Q: The target is a PA14 domain-containing protein from Hyphomicrobiales.

Target sequence: MHRRHAIIALCTLLAAPLSAAAQTPIAGLKPADPQPTADKLAAGLAVNYHFDFTTNISKLNENGKTVGAPITHLEWDMGSGKVLTSDKDDGVQAHIFGFIRFPAPGTYVFEVNSNDGVRLEIGGKKIWEDGDVHADRLSPAIPVAVPSAGLYPIKILYFERKNTATLEVFWALPGGKRSSIPADAIVHLKR

Starting nanobody, numbered sequentially: QVQLQESGGGLVQAGGSLRLSCAASGYTSSIYAMGWYRQAPGKEREFVAAIDNDGITFYADSVKGRFTISRDNAKNTVYLQMNSLKPEDTAVYYCAAFRVGDDGSTYWGQGTQVTVSS

Structure prediction before any mutation:
């Protein structure tokens, strides 16, 4: 009697909301191989820009010819001003790339806020995509299984069409609360 | 293949300081980062701080500004300087060493008790 109620309560509480299944972490991330050594790295993520309008991330030109100054943090609330490190307010397509440092294995949780479209890839896996024109829109909490410590390739495709622009990427370390990704956690190969 | 030897735990009054040490031995060339986790009674083990081979440090929000992780590469030793200790910092503190690779194996120390009295 008492054991049945405890079992039922534990099952229903763990399954109520039964949406607990939405916590299956994205897996299969690959660390950089070989791991870049510190003498080959510079601070921040590299960025290439293409200046033209698009309405969907699938049409973004990843091969933009304009090299921007590095992206040294991932919390950009840009209003109607310049997009990222570019000198343009509108019609900006960014291919942001390099490595993110994970100090430990475990389940990290990512959240992405974007305006307009974005795709985030880490370790060869798509973590999030919200690729159309839209105002500020925060992703759900995205659990990501990081298999080992080290540097992992990171790619952020981002575009802003017109008006306001936002690109924010947050993480939670395993067992931690949501926080900013430290500036020291993002690096790129010296160009 | 890696052994971790912790030291420095103990009893301290709130507002006090402690310094934990963790010495690594064995096949230390496989280690990418070392760090500290803690576990209070009835709670899950939680991340405290880590330092990687490039000297980059990571902290849990609850300890930022109070705790400092550092390392002495010549001794394969990491330190956790814990200042402004609170009763909420009471836990068993575990040293960990992390590798790069497919298996993601973590080496753990035995743990050292930190008790912060009010």
């Amino acid at each position: 009697m008492h054991r049945r109620h405890a079992i039922i309560a534990l099952c229903t509480l763990l399954a109520a909301p039964l949406s607990a299944a939405a916590q299956t972490p994205i897996a299969g991330l690959k660390p950089a191989d070989p791991q870049p050594t510190a003498d080959k790295l510079a601070a921040g993520l590299a960025v290439n820009y293409h200046f033209d309008f698009t309405t969907n991330i699938s049409k973004l030109n990843e091969n933009g010819k304009t090299v921007g100054a590095p992206i040294t943090h991932l919390e950009w609330d840009m209003g109607s001003g310049k997009v990222l490190t570019s000198d343009k307010d509108d019609g900006v397509q960014a291919h942001i790339f390099g490595f993110i440092r994970f100090p430990a294995p475990g389940t990290y949780v990512f959240e992405v806020n974007s305006n307009d479209g974005v795709r985030l890839e880490i370790g060869g896996k798509k973590i999030w995509e919200d690729g159309d024109v839209h105002a500020d829109r925060l992703s759900p909490a995205i659990p990501v299984a990081v298999p080992s410590a080290g540097l992992y390739p990171i790619k952020i495709l981002y575009f802003e069409r017109k008006n306001t622009a936002t690109l924010e990427v947050f993480w939670a370390l395993p067992g931690g609360k949501r926080s900013s990704i430290p500036a020291d956690a993002i690096v790129h190969l010296k160009r | 293949q890696v052994q971790l030897q912790e030291s420095g735990g103990g009893l301290v009054q709130a507002g006090g300081s402690l310094r934990l040490s963790c010495a690594a031995s064995g096949y230390t060339s496989s280690i990418y980062a070392m760090g500290w986790y803690r576990q209070a009674p009835g709670k899950e083990r939680e991340f405290v701080a880590a330092i990687d081979n490039d000297g980059i440090t990571f902290y849990a929000d609850s300890v930022k500004g109070r705790f400092t992780i550092s390392r002495d590469n010549a001794k394969n030793t990491v330190y956790l300087q814990m200042n402004s200790l609170k009763p909420e910092d009471t836990a068993v503190y575990y040293c960990a060493a992390f590798r790069v690779g497919d298996d993601g194996s973590t080496y753990w120390g035995q743990g050292t008790q930190v008790t912060v009295s009010s």

All structures and outcomes here are computed by a structural model, and none has been verified by measurement.

Is the mutant with binder replacements Y32→F and T106→D expected to keep, gain or lose binding?

A: It is likely to gain binding, and becomes the running best. In CDR1, F32 lies against the target's A149 and G150 as tyrosine did, without the hydroxyl. In CDR3, D106 only grazes the target's P105, like the threonine before it. These contacts do not explain the gain, and neither replacement can be credited alone.

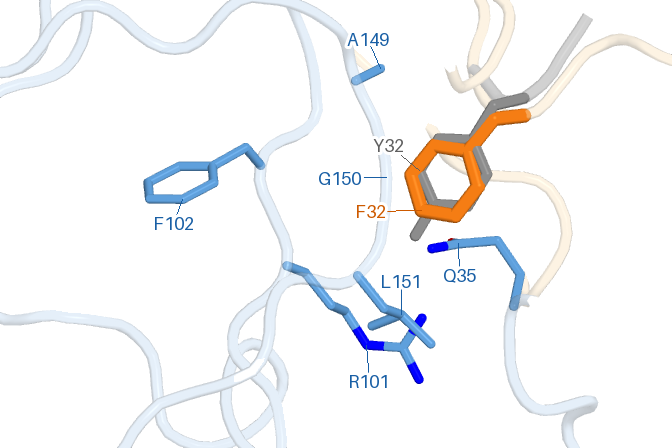
Y32→F near the target's A149, G150 and L151, with the old side chain gray, the new one orange and target residues blue. Only one of the repeated predictions is pictured each time, with dashes for its possible hydrogen bonds; the discussion ignores those that don't recur across predictions.

Q: How does I56→L affect the favourability of binding?

A: Predicted favourability drops sharply, so I56 stays. Both side chains at this CDR2 position rest against the target's R101 and D184, leaving no lost contact to blame. Perhaps isoleucine, which branches closer to the backbone, fits the space or supports the loop better.

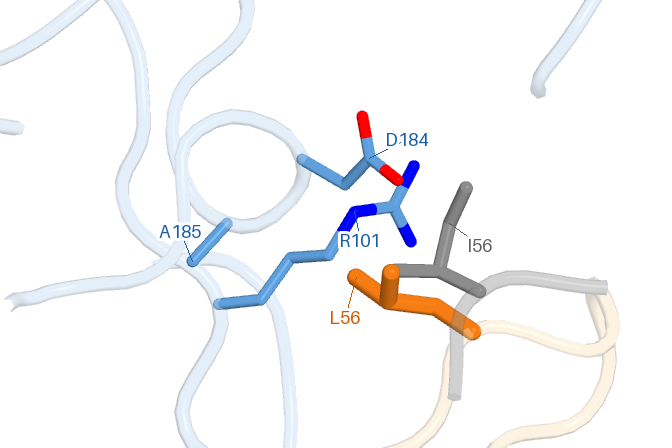
I56→L beside the target's R101, D184 and A185.

Q: Does the N53→R mutant gain or lose affinity?

A: It gains predicted affinity and is the new running best. N53, in CDR2, had no lasting contact with the target, whereas R53 hydrogen-bonds to the backbone of the target's P36. The binder's D54 also picks up packing against the target's R101. Arginine's long reach probably gives the loop an extra anchor.

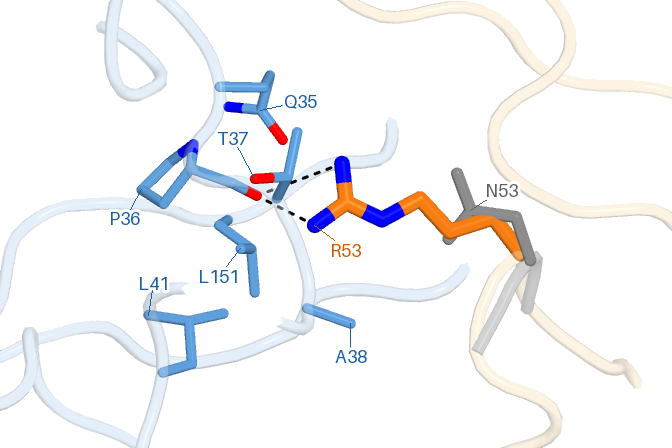
N53→R near the target's Q35, P36, T37 and A38.

Q: Would F32→G disrupt binding?

A: Yes, binding is predicted to suffer badly, and F32 is kept. In the running best its ring covers the target's A149, G150 and L151, while glycine holds no stable contact. The binder also loses R53's bond to P36, D54's packing against R101 and V100's contact with P31. The ring seems both to bury a nonpolar patch and to steady the neighbouring loops.

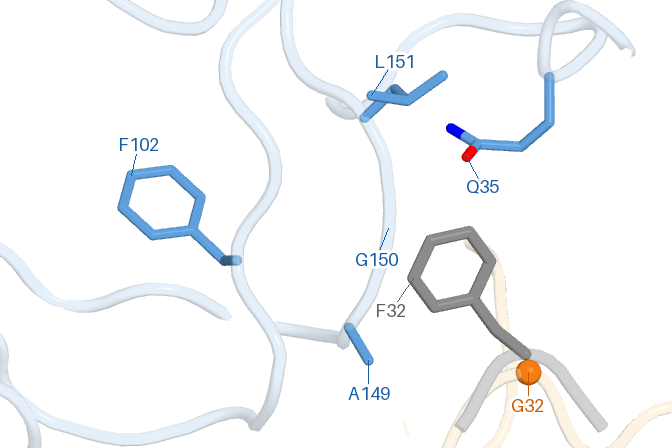
F32→G beside the target's A149, G150 and L151.

Q: What is expected of A33→V together with R53→Y?

A: A large loss of binding is likely, and neither is carried forward. In CDR1, V33 keeps alanine's contact with the target's P103 and adds A149, but Y53 loses the bond to P36 and finds no steady partner. The binder shifts, taking F32 off its patch and bringing its D102 near the target's like-charged D33. New contacts from F58 to the target's P182 and from G101 to the A149 backbone apparently cannot compensate. Either replacement could be responsible.

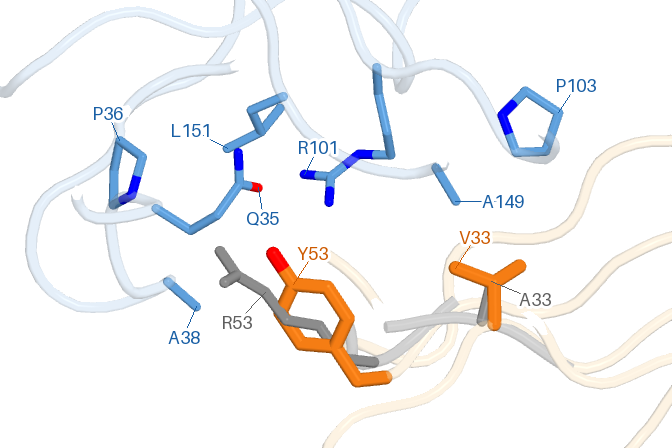
A33→V and R53→Y near the target's P36, P103 and A149.

Q: How does favourability respond to D54→W with F58→D?

A: It falls steeply in the prediction, so both are dropped. The model cannot place this mutant reliably, so its contacts are unknown. In the running best, D54 forms a salt bridge with the target's R101, and F58, also in CDR2, lies against R101, P103, W171 and A185. Removing a charge pair while putting a carboxylate on a largely nonpolar surface could be costly on both counts.

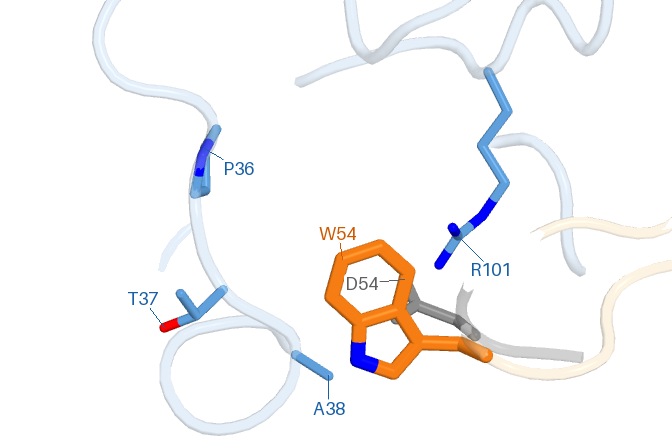
D54→W near the target's A38 and R101, with the mutant laid onto the earlier design's pose.

Q: Tell me whether V100→T gains or loses affinity.

A: Neither; predicted affinity is about the same, and V100 stays. Threonine has much the same shape as valine and preserves this CDR3 position's contacts with the target's P31 and Q35. It adds a hydrogen bond to the backbone of A149, which may only repay the cost of taking its hydroxyl out of water.

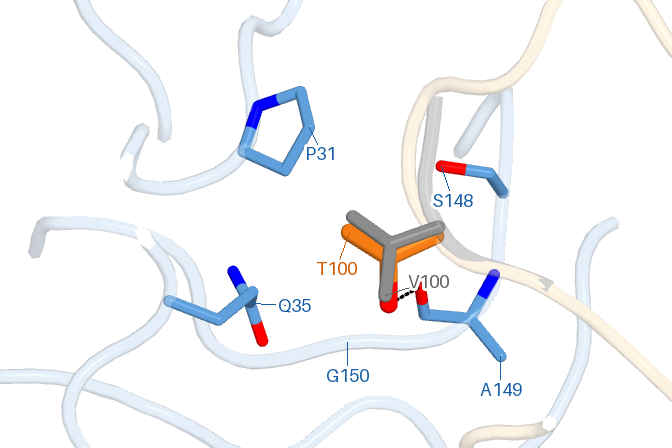
V100→T among the target's P31, Q35 and A149.

Q: Would R99→K disrupt binding?

A: No, modelled binding looks undisturbed, and the running best stands. Arginine and lysine at this CDR3 position both merely brush the target's S148 and A149, so there is probably little to lose.

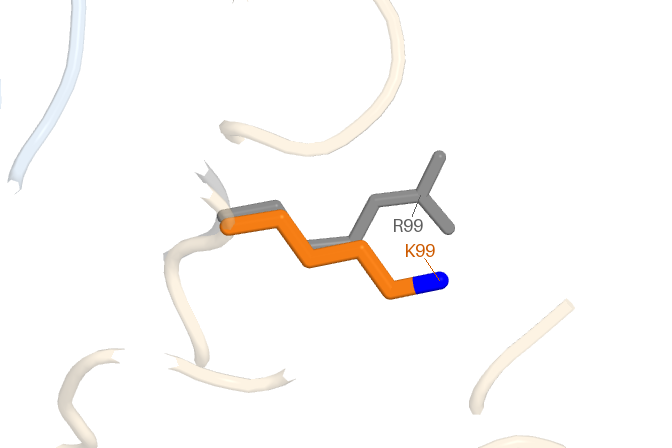
R99→K, with no target residue close enough to be drawn.

Q: Should D106→E keep, gain or lose binding?

A: It is likely to keep it, and D106 remains. The longer glutamate settles against the target's P105, which aspartate only skimmed. Proline offers the acid no charged partner, and the extra contact seems to count for little.

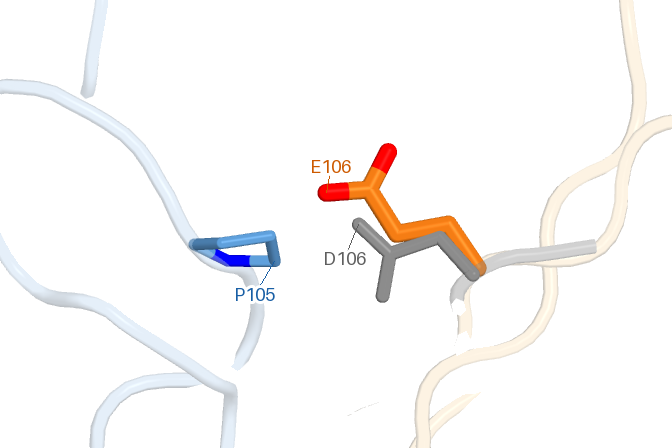
D106→E beside the target's P105.

Q: What does D52→E do to the favourability of binding?

A: It goes down in the model, so D52 is retained. This CDR2 residue keeps its salt bridge with the target's R101, but the binder loses A33's contact with P103, R53's bond to P36 and D54's packing against R101. Framework contacts appear instead, from Y37 to the target's A104 and P105 and from E46 to G175. The extra methylene probably preserves the charge pair at the expense of the surrounding fit.

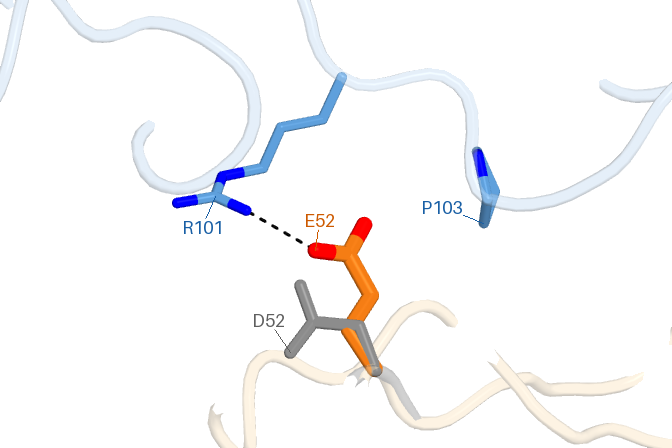
D52→E by the target's R101 and P103, with the old binder laid onto the new pose.

Q: Does the mutant with R99→T and V100→A gain or lose affinity?

A: Neither; computed affinity hardly moves, and the pair is not adopted. T99 stays at the fringe of the target's S148 and A149, while the smaller A100 keeps Q35 but lets go of P31. The binder's F98 gains contact with A149, and its D102 approaches the target's acidic D33. Small effects may cancel, but neither R99 nor V100 appears essential.

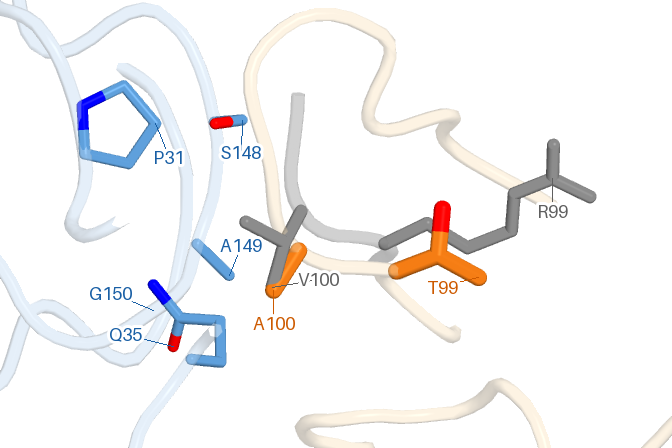
R99→T and V100→A near the target's P31, Q35, S148 and A149.

Q: Would D52→W disrupt binding?

A: Yes, severe disruption is predicted, and D52 stays. Tryptophan gives up the salt bridge and spreads across the target's R101, P103, D184 and A185. The binder moves, parting F32 from L151, A33 from P103 and the framework's F47 from L173. Together with the glutamate result, this suggests that the site suits a short acid.

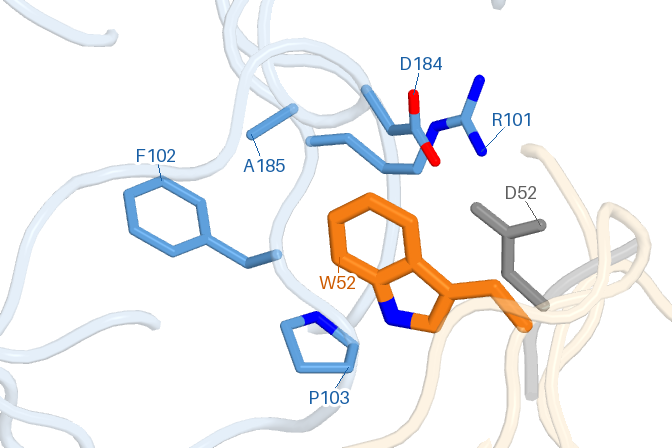
D52→W among the target's R101, P103, D184 and A185.

Q: Is F32→W with V100→L expected to keep, gain or lose binding?

A: It is likely to lose binding, so the running best is unchanged. W32 still covers the target's A149, G150 and L151 and adds a hydrogen bond to Q35. L100 touches Q35 but no longer P31. Losing P31 is an incomplete explanation, since the mutant with A100 tolerated that. Two larger side chains may crowd each other around Q35, though their effects cannot be separated.

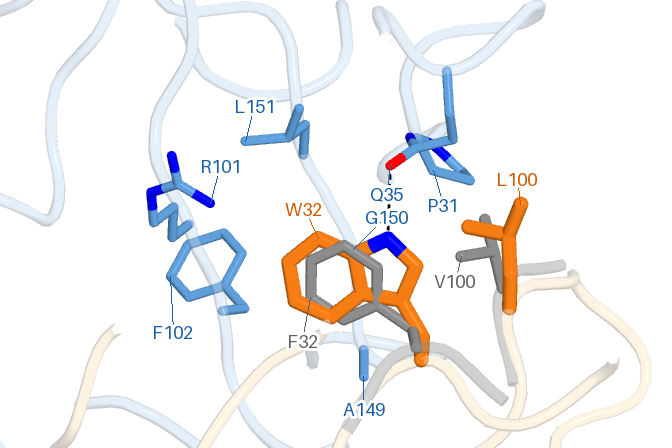
F32→W and V100→L near the target's P31, Q35, A149 and L151.

Q: How is favourability affected by R99→Y?

A: It is essentially unaffected in the prediction, and R99 stays. Tyrosine, like arginine, makes only glancing contact with the target's S148 and A149. With basic, small polar and aromatic residues all tolerated, this side chain seems to contribute little to the interface.

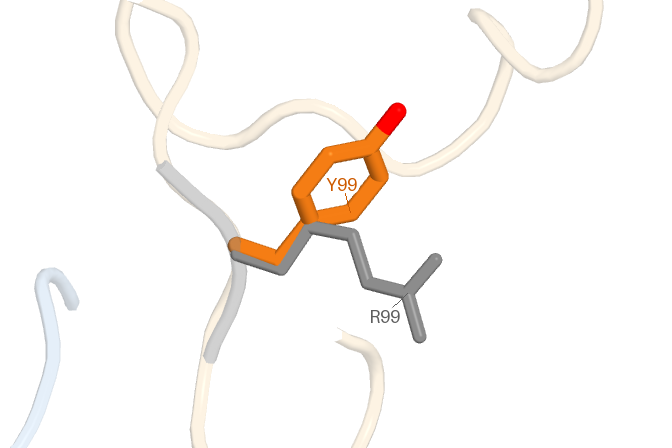
R99→Y, with no target residue near enough to appear.

Q: Does D54→L gain or lose affinity?

A: It loses a great deal of predicted affinity, so D54 is kept. Leucine gives up both the salt bridge and the packing with the target's R101, and touches A38 instead. The binder's D52 gains packing against R101, but R53 loses P36 and F32 loses L151. This single replacement suggests that nonpolar bulk cannot stand in for the second acid at R101.

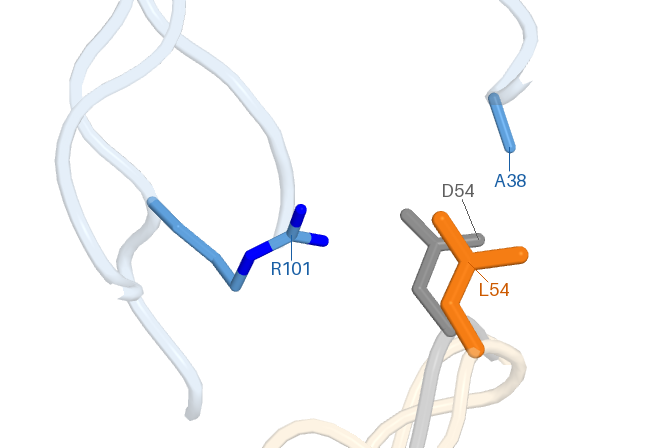
D54→L near the target's A38 and R101.

Q: Would I56→M disrupt binding?

A: Yes, binding is predicted to weaken, though less than with leucine, and I56 remains. Methionine meets the same target residues, R101 and D184, so again the contacts do not explain the loss. Both alternatives are hydrophobic but lack isoleucine's branch next to the backbone, which points to shape.

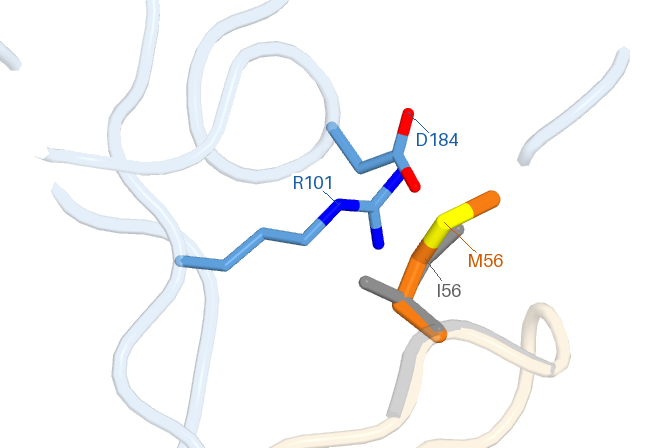
I56→M beside the target's R101 and D184.

Q: What is the expectation for R53→Y with F58→V?

A: It is likely to lose binding heavily, and neither replacement is kept. No trustworthy bound arrangement emerges, so new contacts cannot be described. The mutant removes the arginine that bonded to the target's P36 and shrinks the side chain that spanned R101, P103, W171 and A185. Both could matter, but neither is isolated here.

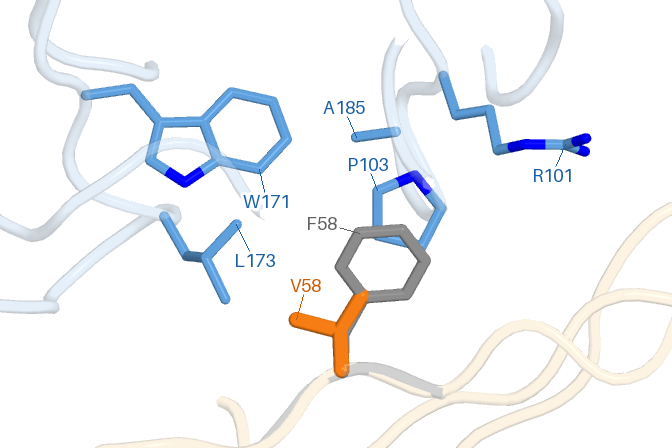
F58→V near the target's R101, P103, W171 and A185, with the mutant laid onto the earlier design's pose.

Q: Which design is best overall?

A: The one carrying Y32→F, N53→R and T106→D. It is predicted to bind far better than the start, and its interface is modelled with confidence.

Final sequence: QVQLQESGGGLVQAGGSLRLSCAASGYTSSIFAMGWYRQAPGKEREFVAAIDRDGITFYADSVKGRFTISRDNAKNTVYLQMNSLKPEDTAVYYCAAFRVGDDGSDYWGQGTQVTVSS

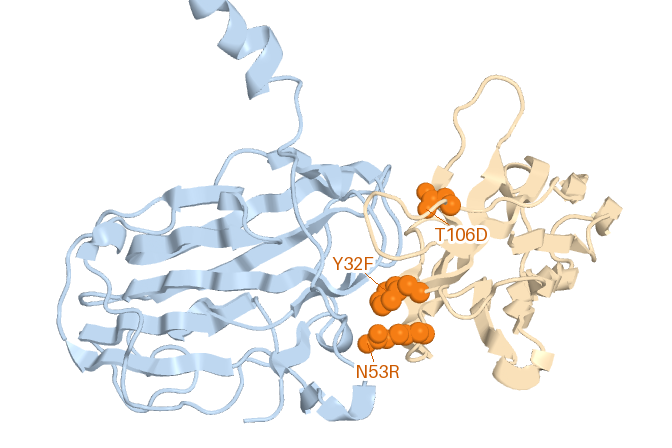
The whole final complex, with the target pale blue, the binder pale orange and the side chains that differ from the start as orange spheres.

Q: What does this target want from a binder?

A: The predictions favor a close-fitting CDR2 around the target's R101, with aspartates at binder positions 52 and 54 and isoleucine at 56. Arginine at 53 adds a bond to the target's P36 backbone. Phenylalanine at 58 covers the surface around the target's P103 and W171, although the evidence for it comes only from double mutants.

In CDR1, they favor a ring at 32, with phenylalanine in the best design, over the target's A149, G150 and L151. The binder's A33, F47 and F98 meet the target's P103, L173 and A104–P105 respectively, and G101 makes a backbone hydrogen bond to S148, but none of these is varied alone.

Elsewhere in CDR3 there is more freedom: 99 accepts varied side chains, 100 accepts small ones, and 106 takes either acid. The changes to avoid, on these predictions, are lengthening D52, trading either CDR2 acid for a hydrophobic residue, swapping I56 for leucine or methionine, and removing the ring at 32. An added contact is not enough on its own, particularly when it comes at the expense of the existing fit.